User: The target is a PKD domain-containing protein from Galactobacter valiniphilus, possibly just one domain of it.

Its sequence is: MASLPIPASALRSQLNGFSLRNANTNIYADGSSHTLNTTILGQSVTITVTPVRYDFGYGDGTSKTTSTPGGPLKDDGFETPTTTGHVYKETGKYSITLTTHYAGTFSVNGGPAQTIPGTATVNSTPMPLQIWRTKHYQVQAACTPGSTAPGCVPPGG

The starting minibinder is: MKNESPDGLPITKEDKKILKKLLSEPPQLTFKDKEDKLTNKLYFVGGKVYILSVNEKGEVFPSVFPL

Predicted complex (target, then binder):
């Protein structure tokens, strides 16, 4: 049985690979159904595959399984938790992964659709994500004009 | 190496000029970080992310990140 040539779902993040620690990072997918047309033993076969499960890996040892691909937020994503999003507590470069599970139907020569047993899985290209922090050094003296404490003056400055 | 500079990029002379102008501009995004007690005002300019972080005393700390 040859595997079906199902296009991989595309991973997306709200701010195109940028986020901050302690913020909500909205991670989602472009999940859609696909129709594949082929000929098997001289018969016209139409296969429709529909995503039914998404396994997100957040690159920090955590993961989440959802039935929805999620989607983009209209405004920002930092304070709006989403079903497929994640909050990182440490800075770093993370590799986000996604496995999409498809359920399928087929029809022969335009006949009625029939369920294909089981599911097909497709792995997306891993998506890089950089989680940063802002400068927030706790200094014993307040940050006043003239202060030389590290949290009051940018590095390299 | 991967987390060697978690505080972003060194701030260049050009970045300082941009940051000075951004002090008077409304931010494109705002993130109120309750854990660090900062209001982060974000600006996406020229392939970089500029952030003006304001603490509870109103003191402002600039940061610059690659996009």

What is the site like?

Model: The target's strands present hydrophobic F18, L20 and W132. Its loops add nonpolar L15, F78 and V153, along with polar or charged residues such as R21, N22, E79 and R133. The starting binder has no reliably predicted position on the target. Every structure and binding effect here is computed, and none is measured.

User: What's the verdict on F to W at position 65 of the binder?

Model: Unfavourable, with weaker predicted binding. The replacement enlarges an aromatic ring in the binder's fourth strand. Neither version docks reliably, so contacts cannot explain the loss, and the starting design stays.

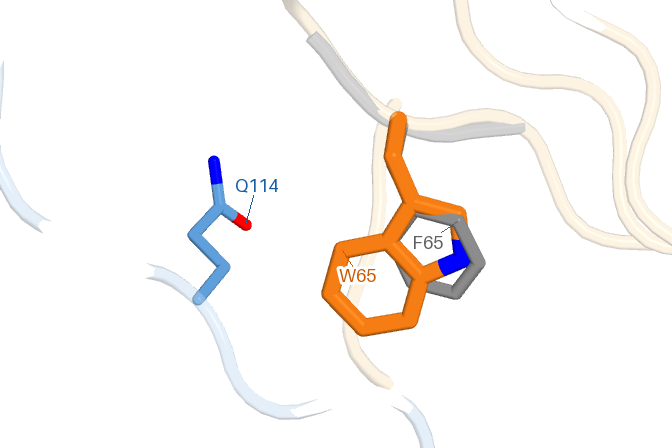
F to W at position 65 near target Q114, with the old binder overlaid on the new pose, the old side chain gray, the new one orange and target residues blue. Only one of the repeated predictions is pictured each time, with dashes for its possible hydrogen bonds; a bond that most other predictions lack is treated as absent in the text.

User: Say we engineer in P to S at position 6 and F to L at position 65. Gain, loss or no real change?

Model: A predicted loss. The binder gives up a rigid loop proline and an aromatic ring in its fourth strand. Its placement remains uncertain, leaving no dependable contacts to interpret.

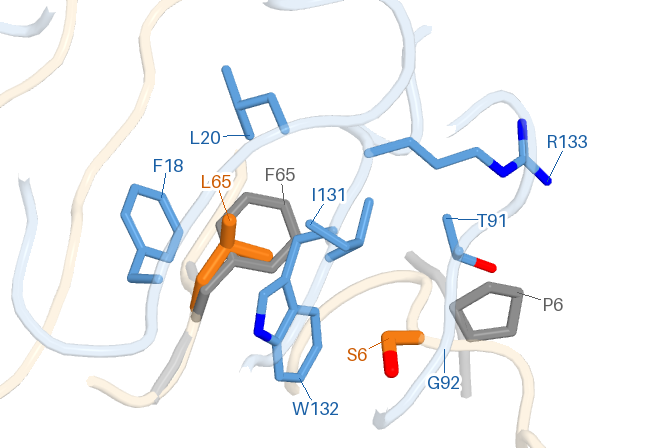
P to S at position 6 and F to L at position 65 near target F18, T91 and W132, with the old binder overlaid on the new pose.

User: Is the binder worse after E to I at position 35?

Model: No, it is predicted to bind far better. A credible pose appears, with I35 in a binder loop resting against target N22. Exchanging a flexible, charged side chain for a branched hydrophobic one may make this loop easier to settle against the target. This becomes the best design so far.

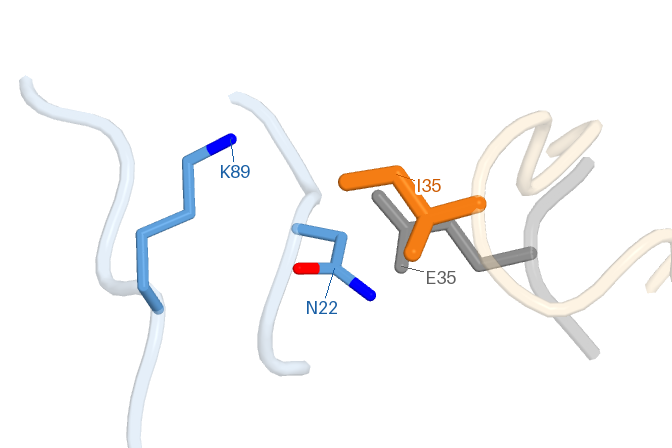
E to I at position 35, with target N22 and K89.

User: Does the variant with K to L at position 20 and L to F at position 42 retain less affinity than the best design so far?

Model: Yes, far less is predicted. Binder K20, in the helix, has no lasting target contact, while L42, in the second strand, lies against target F78. The variant no longer docks reliably. A larger ring might crowd F78, but the helix replacement could also be responsible.

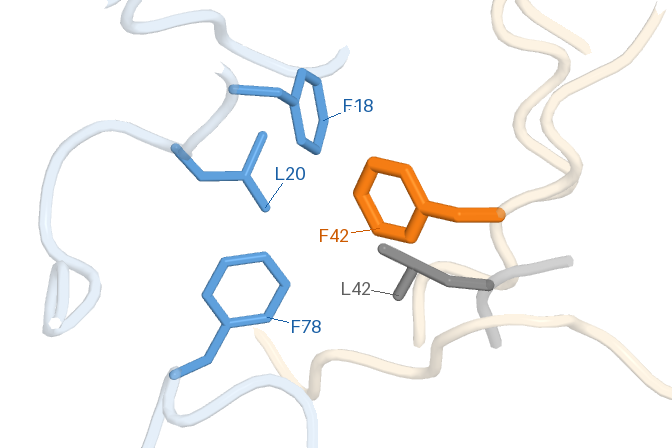
L to F at position 42, with target F18, L20 and F78.

User: I only have budget for variants that improve binding. Does P to N at position 6 with D to L at position 36 qualify?

Model: It doesn't; predicted binding drops sharply. Beforehand, binder P6 touches target T91, and binder D36 forms a salt bridge with target R21. Afterwards the placement is uncertain. Leucine cannot keep that charge pair, and asparagine may loosen the loop, so either could contribute.

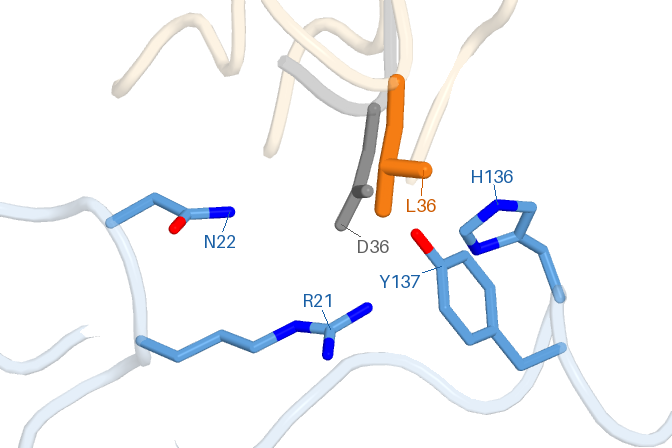
D to L at position 36 near target R21, N22 and H136, with the variant overlaid on the earlier pose.

User: What's the verdict on L to M at position 23 with D to I at position 33?

Model: Unfavourable, with weaker modelled binding. Binder L23 grazes target V153, P154 and G157, whereas M23 finds no steady partner. Binder D33 touches and hydrogen-bonds to target N22, while I33 meets target I47, F106 and I116 in a different pose. Those new hydrophobic contacts do not add up to a better design.

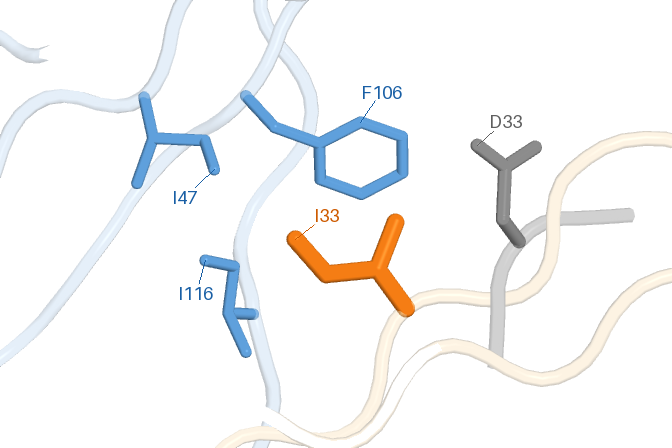
D to I at position 33 near target I47, F106 and I116, with the old binder overlaid on the new pose.

User: Say we engineer in F to H at position 31. Gain, loss or no real change?

Model: No real change is predicted. In the binder's first strand, F31 contacts target N22, A23 and F78. H31 keeps A23 and F78 but exchanges N22 for L20. The pose shifts, separating binder D7 from target K135 and binder D33 from target N22. Either flat ring seems to fit, and the best design so far keeps F31.

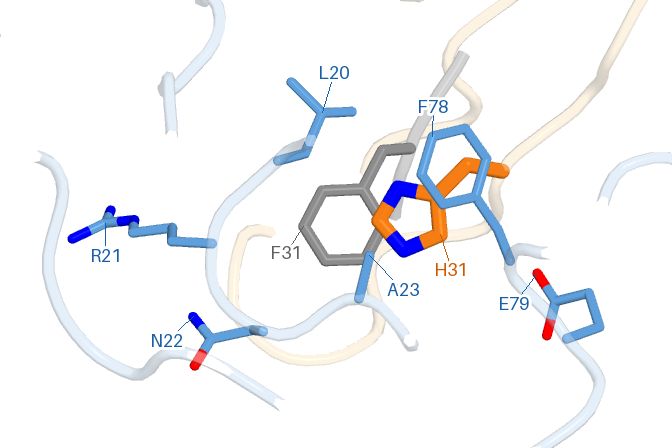
F to H at position 31, with target L20, N22, A23 and F78.

User: Is the binder worse after N to Y at position 40 and V to W at position 49?

Model: Yes, it is predicted to bind far worse. Binder N40 only brushes target T134, and V49, in the third strand, sits against target F18. With both enlarged, no dependable pose remains. The sheet may lack room for that bulk, though neither replacement is isolated.

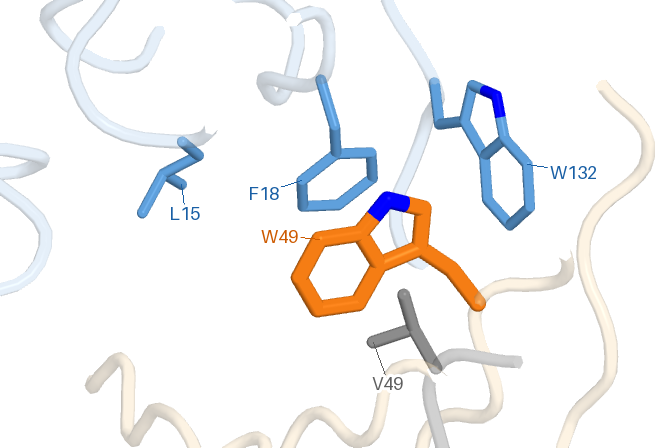
V to W at position 49, with target L15, F18 and W132.

User: Does the variant with L to M at position 9 and L to V at position 67 retain less affinity?

Model: Yes, far less by prediction. Binder position 9 has no stable target contact either way. The shorter V67 loses the light touch of L67 on target L15 and F18, and in the shifted pose binder P62 leaves target V153. These small changes hardly explain so large a drop.

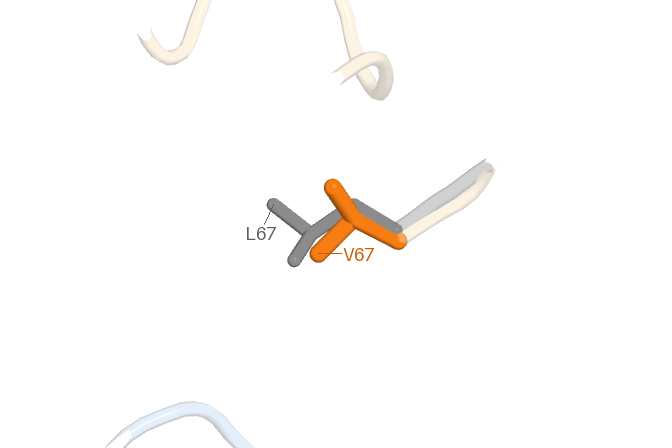
L to V at position 67, with the old binder overlaid on the new pose and no target residue close enough to draw.

User: I can only fund improvements. Does S to T at position 5 with F to H at position 31 qualify?

Model: It qualifies; predicted binding goes up. Binder T5 skims target W132, just as S5 does. Binder H31 again trades target N22 for L20 while keeping A23 and F78, and binder D33 loses its hold on N22. Since H31 alone is neutral, the gain appears to need T5, by itself or with H31. Its branched side chain might steady the loop, but the contacts don't show why. Both replacements join I35 in the best design so far.

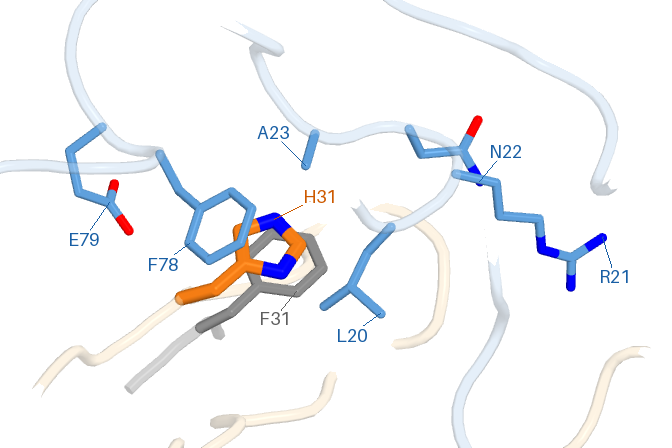
F to H at position 31, shown among target L20, N22, A23 and F78.

User: What's the verdict on E to K at position 4 with P to I at position 6?

Model: Unfavourable, with weaker computed binding. Binder position 4 has no persistent target contact with either charge. Binder P6 rests on target T91 and R133 and shares a backbone-to-backbone hydrogen bond with R133. I6 keeps T91 and reaches target W132 but loses both links to R133, a plausible cost.

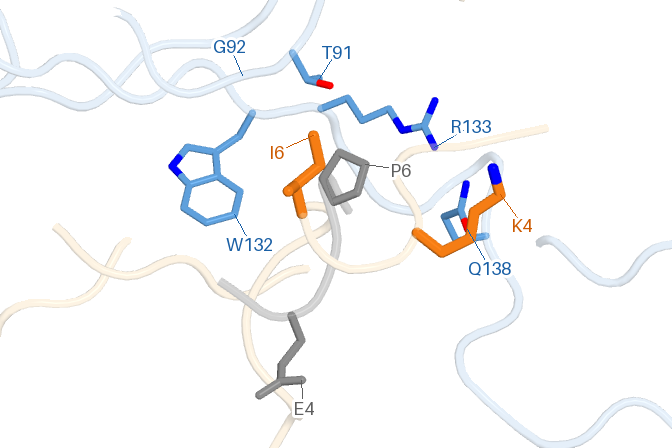
E to K at position 4 and P to I at position 6, with target T91, W132 and R133.

User: Say we introduce N to Y at position 3. Gain, loss or no real change?

Model: A predicted loss. Neither residue in this binder loop holds on to the target. The pose shifts and binder D36 loses its packing against target H136, so the effect may be indirect.

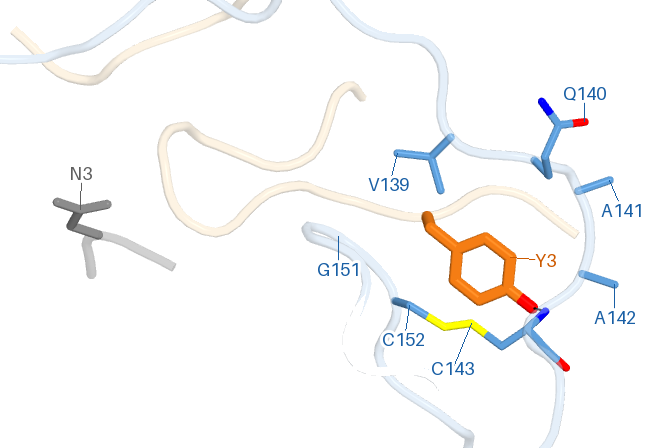
N to Y at position 3 near target V139, Q140 and C152, with the old binder overlaid on the new pose.

User: Is the binder worse after P to I at position 6 alone?

Model: Yes, it is expected to bind worse. Binder I6 makes a backbone hydrogen bond to target T91 and touches G92 and W132, while binder N3 gains contact with target Y94. However, proline's packing and backbone bond with target R133 disappear again. Its ring probably holds the loop in a shape suited to that pairing.

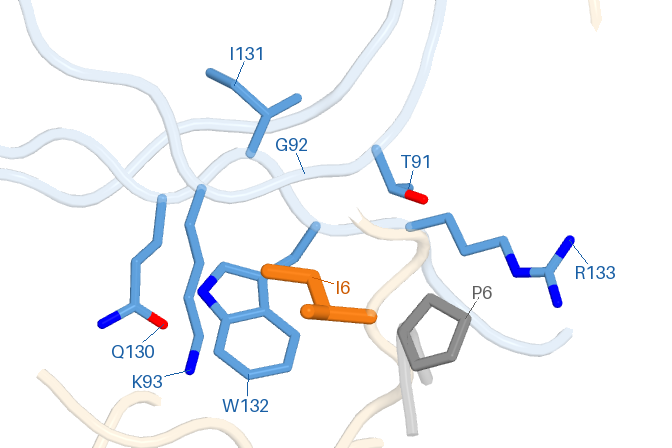
P to I at position 6, with target T91, G92, W132 and R133.

User: Does the variant with T to H at position 30 and V to I at position 60 retain less affinity?

Model: Yes, its predicted affinity is much lower. Binder T30 lightly touches target F78 and E79, and binder V60 just reaches target V153. Both strand residues grow, and the binder can no longer be placed reliably. Light contact may not mean spare room, though the responsible replacement is unclear.

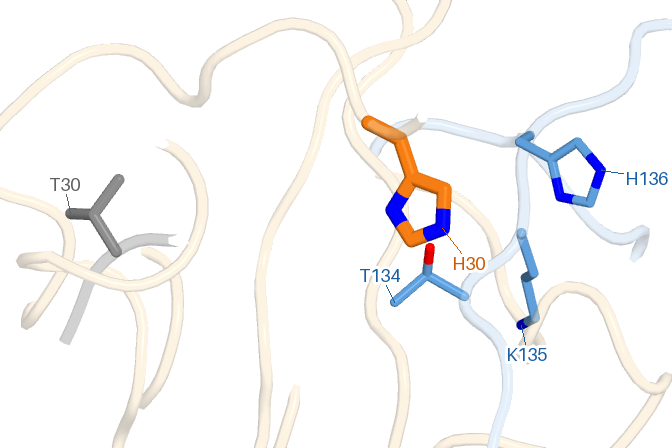
T to H at position 30, with target T134, K135 and H136 and the variant overlaid on the earlier pose.

User: My budget covers only tighter binders. Does I to E at position 35 qualify?

Model: It doesn't; predicted binding goes down. Where binder I35 leans on target N22, E35 hydrogen-bonds to it and forms a salt bridge with target R21. Target R133 switches its salt bridge from binder D7 to D36, and binder L42 gains target L20. The new polar bonds may not repay the cost of stripping water from glutamate. I35 stays.

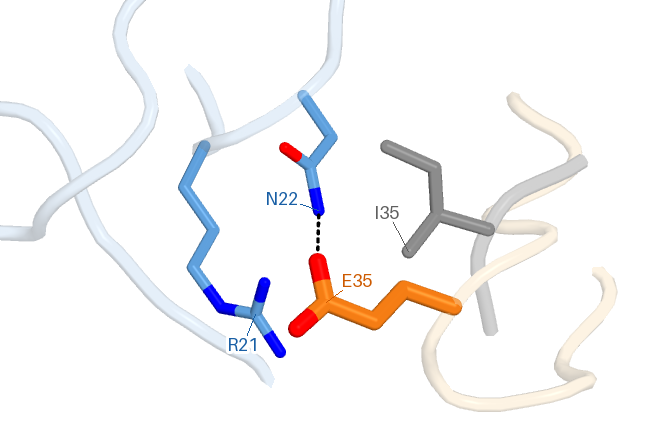
I to E at position 35, with target R21 and N22.

User: What's the verdict on N to Y at position 3 with E to K at position 4?

Model: Unfavourable, with weaker predicted binding. Neither original binder residue has a steady target partner. In a shifted pose, Y3 grazes target G151 and K4 still has none. These contacts leave the loss unexplained.

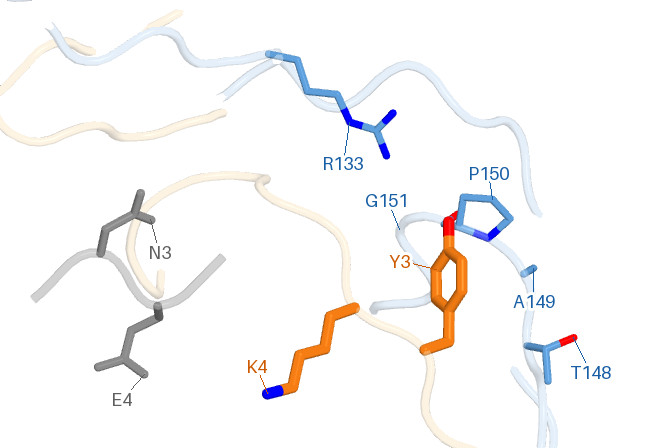
N to Y at position 3 and E to K at position 4 near target R133, P150 and G151, with the old binder overlaid on the new pose.

User: Say we engineer in K to L at position 16 and V to W at position 60. Gain, loss or no real change?

Model: A large predicted loss. Binder K16, in the helix, makes no lasting target contact, and V60 brushes target V153. The variant has no trustworthy placement. Both variants that enlarge position 60 fare badly, suggesting limited space, but each carries a second replacement.

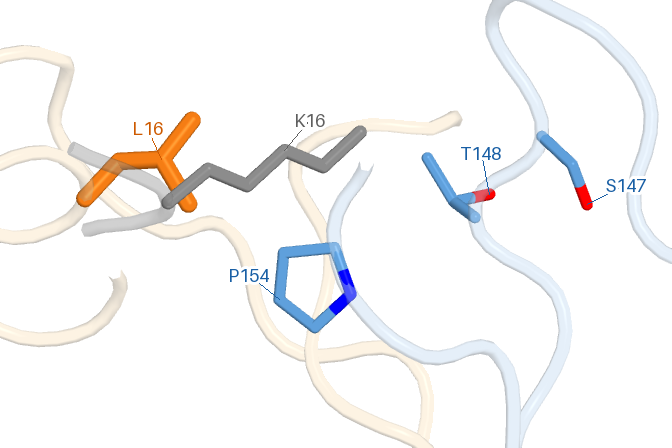
K to L at position 16 near target S147, T148 and P154, with the variant overlaid on the earlier pose.

User: Is the binder worse after N to W at position 3 and K to N at position 32?

Model: Yes, it is predicted to bind far worse. Binder N3 has no stable target contact, while K32, in the first strand, makes a backbone hydrogen bond to target E79. The variant fails to dock convincingly. Asparagine could in principle keep a backbone bond, so the contacts don't settle the cause.

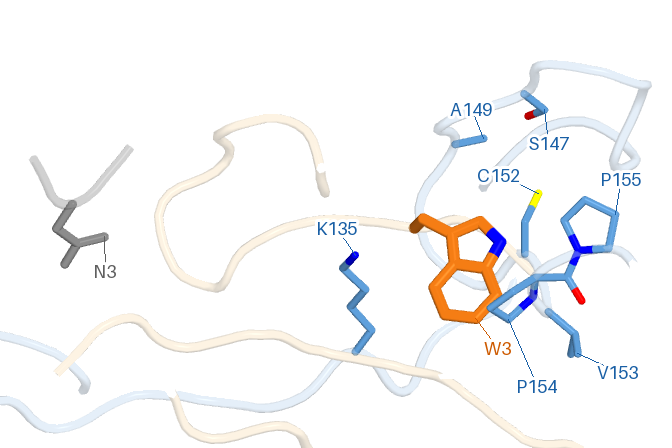
N to W at position 3 near target K135, C152 and V153, with the variant overlaid on the earlier pose.

User: Which design is best overall?

Model: The one combining S to T at position 5, F to H at position 31 and E to I at position 35. It is predicted to bind far better than the start, with moderate confidence in its interface.

Its sequence is: MKNETPDGLPITKEDKKILKKLLSEPPQLTHKDKIDKLTNKLYFVGGKVYILSVNEKGEVFPSVFPL

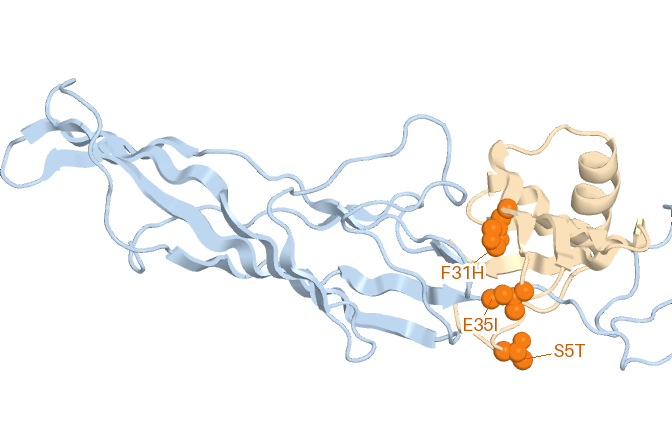
The whole final complex, with the target pale blue, the binder pale orange and side chains that differ from the start as orange spheres.

User: What does this target want from a binder?

Model: The predictions favor a largely hydrophobic sheet face. Binder L29 and F44 cover target L15, binder L42 and V49 meet target F18, and binder I51 meets target L20. Binder F65 and P66 lie against target W132, with binder L38 on target H136 and binder P62 on target C152. These roles rest mostly on the modelled structure rather than on isolated replacements. At binder position 31, histidine or phenylalanine fits against target A23 and F78.

Around that face, the predictions favor isoleucine over glutamate at binder position 35, proline at 6 for backbone pairing with target R133, and threonine at 5 alongside H31. Acidic binder D7 and D36 pair with target R133 and R21 respectively, while binder K32 and S63 hydrogen-bond to target E79 and K135.

They disfavor aromatic residues at binder position 3 and isoleucine at 6. Less certainly, because the replacements come in pairs, they disfavor extra bulk at 30, 40, 42, 49 and 60, and hydrophobic residues in place of binder D33 or D36.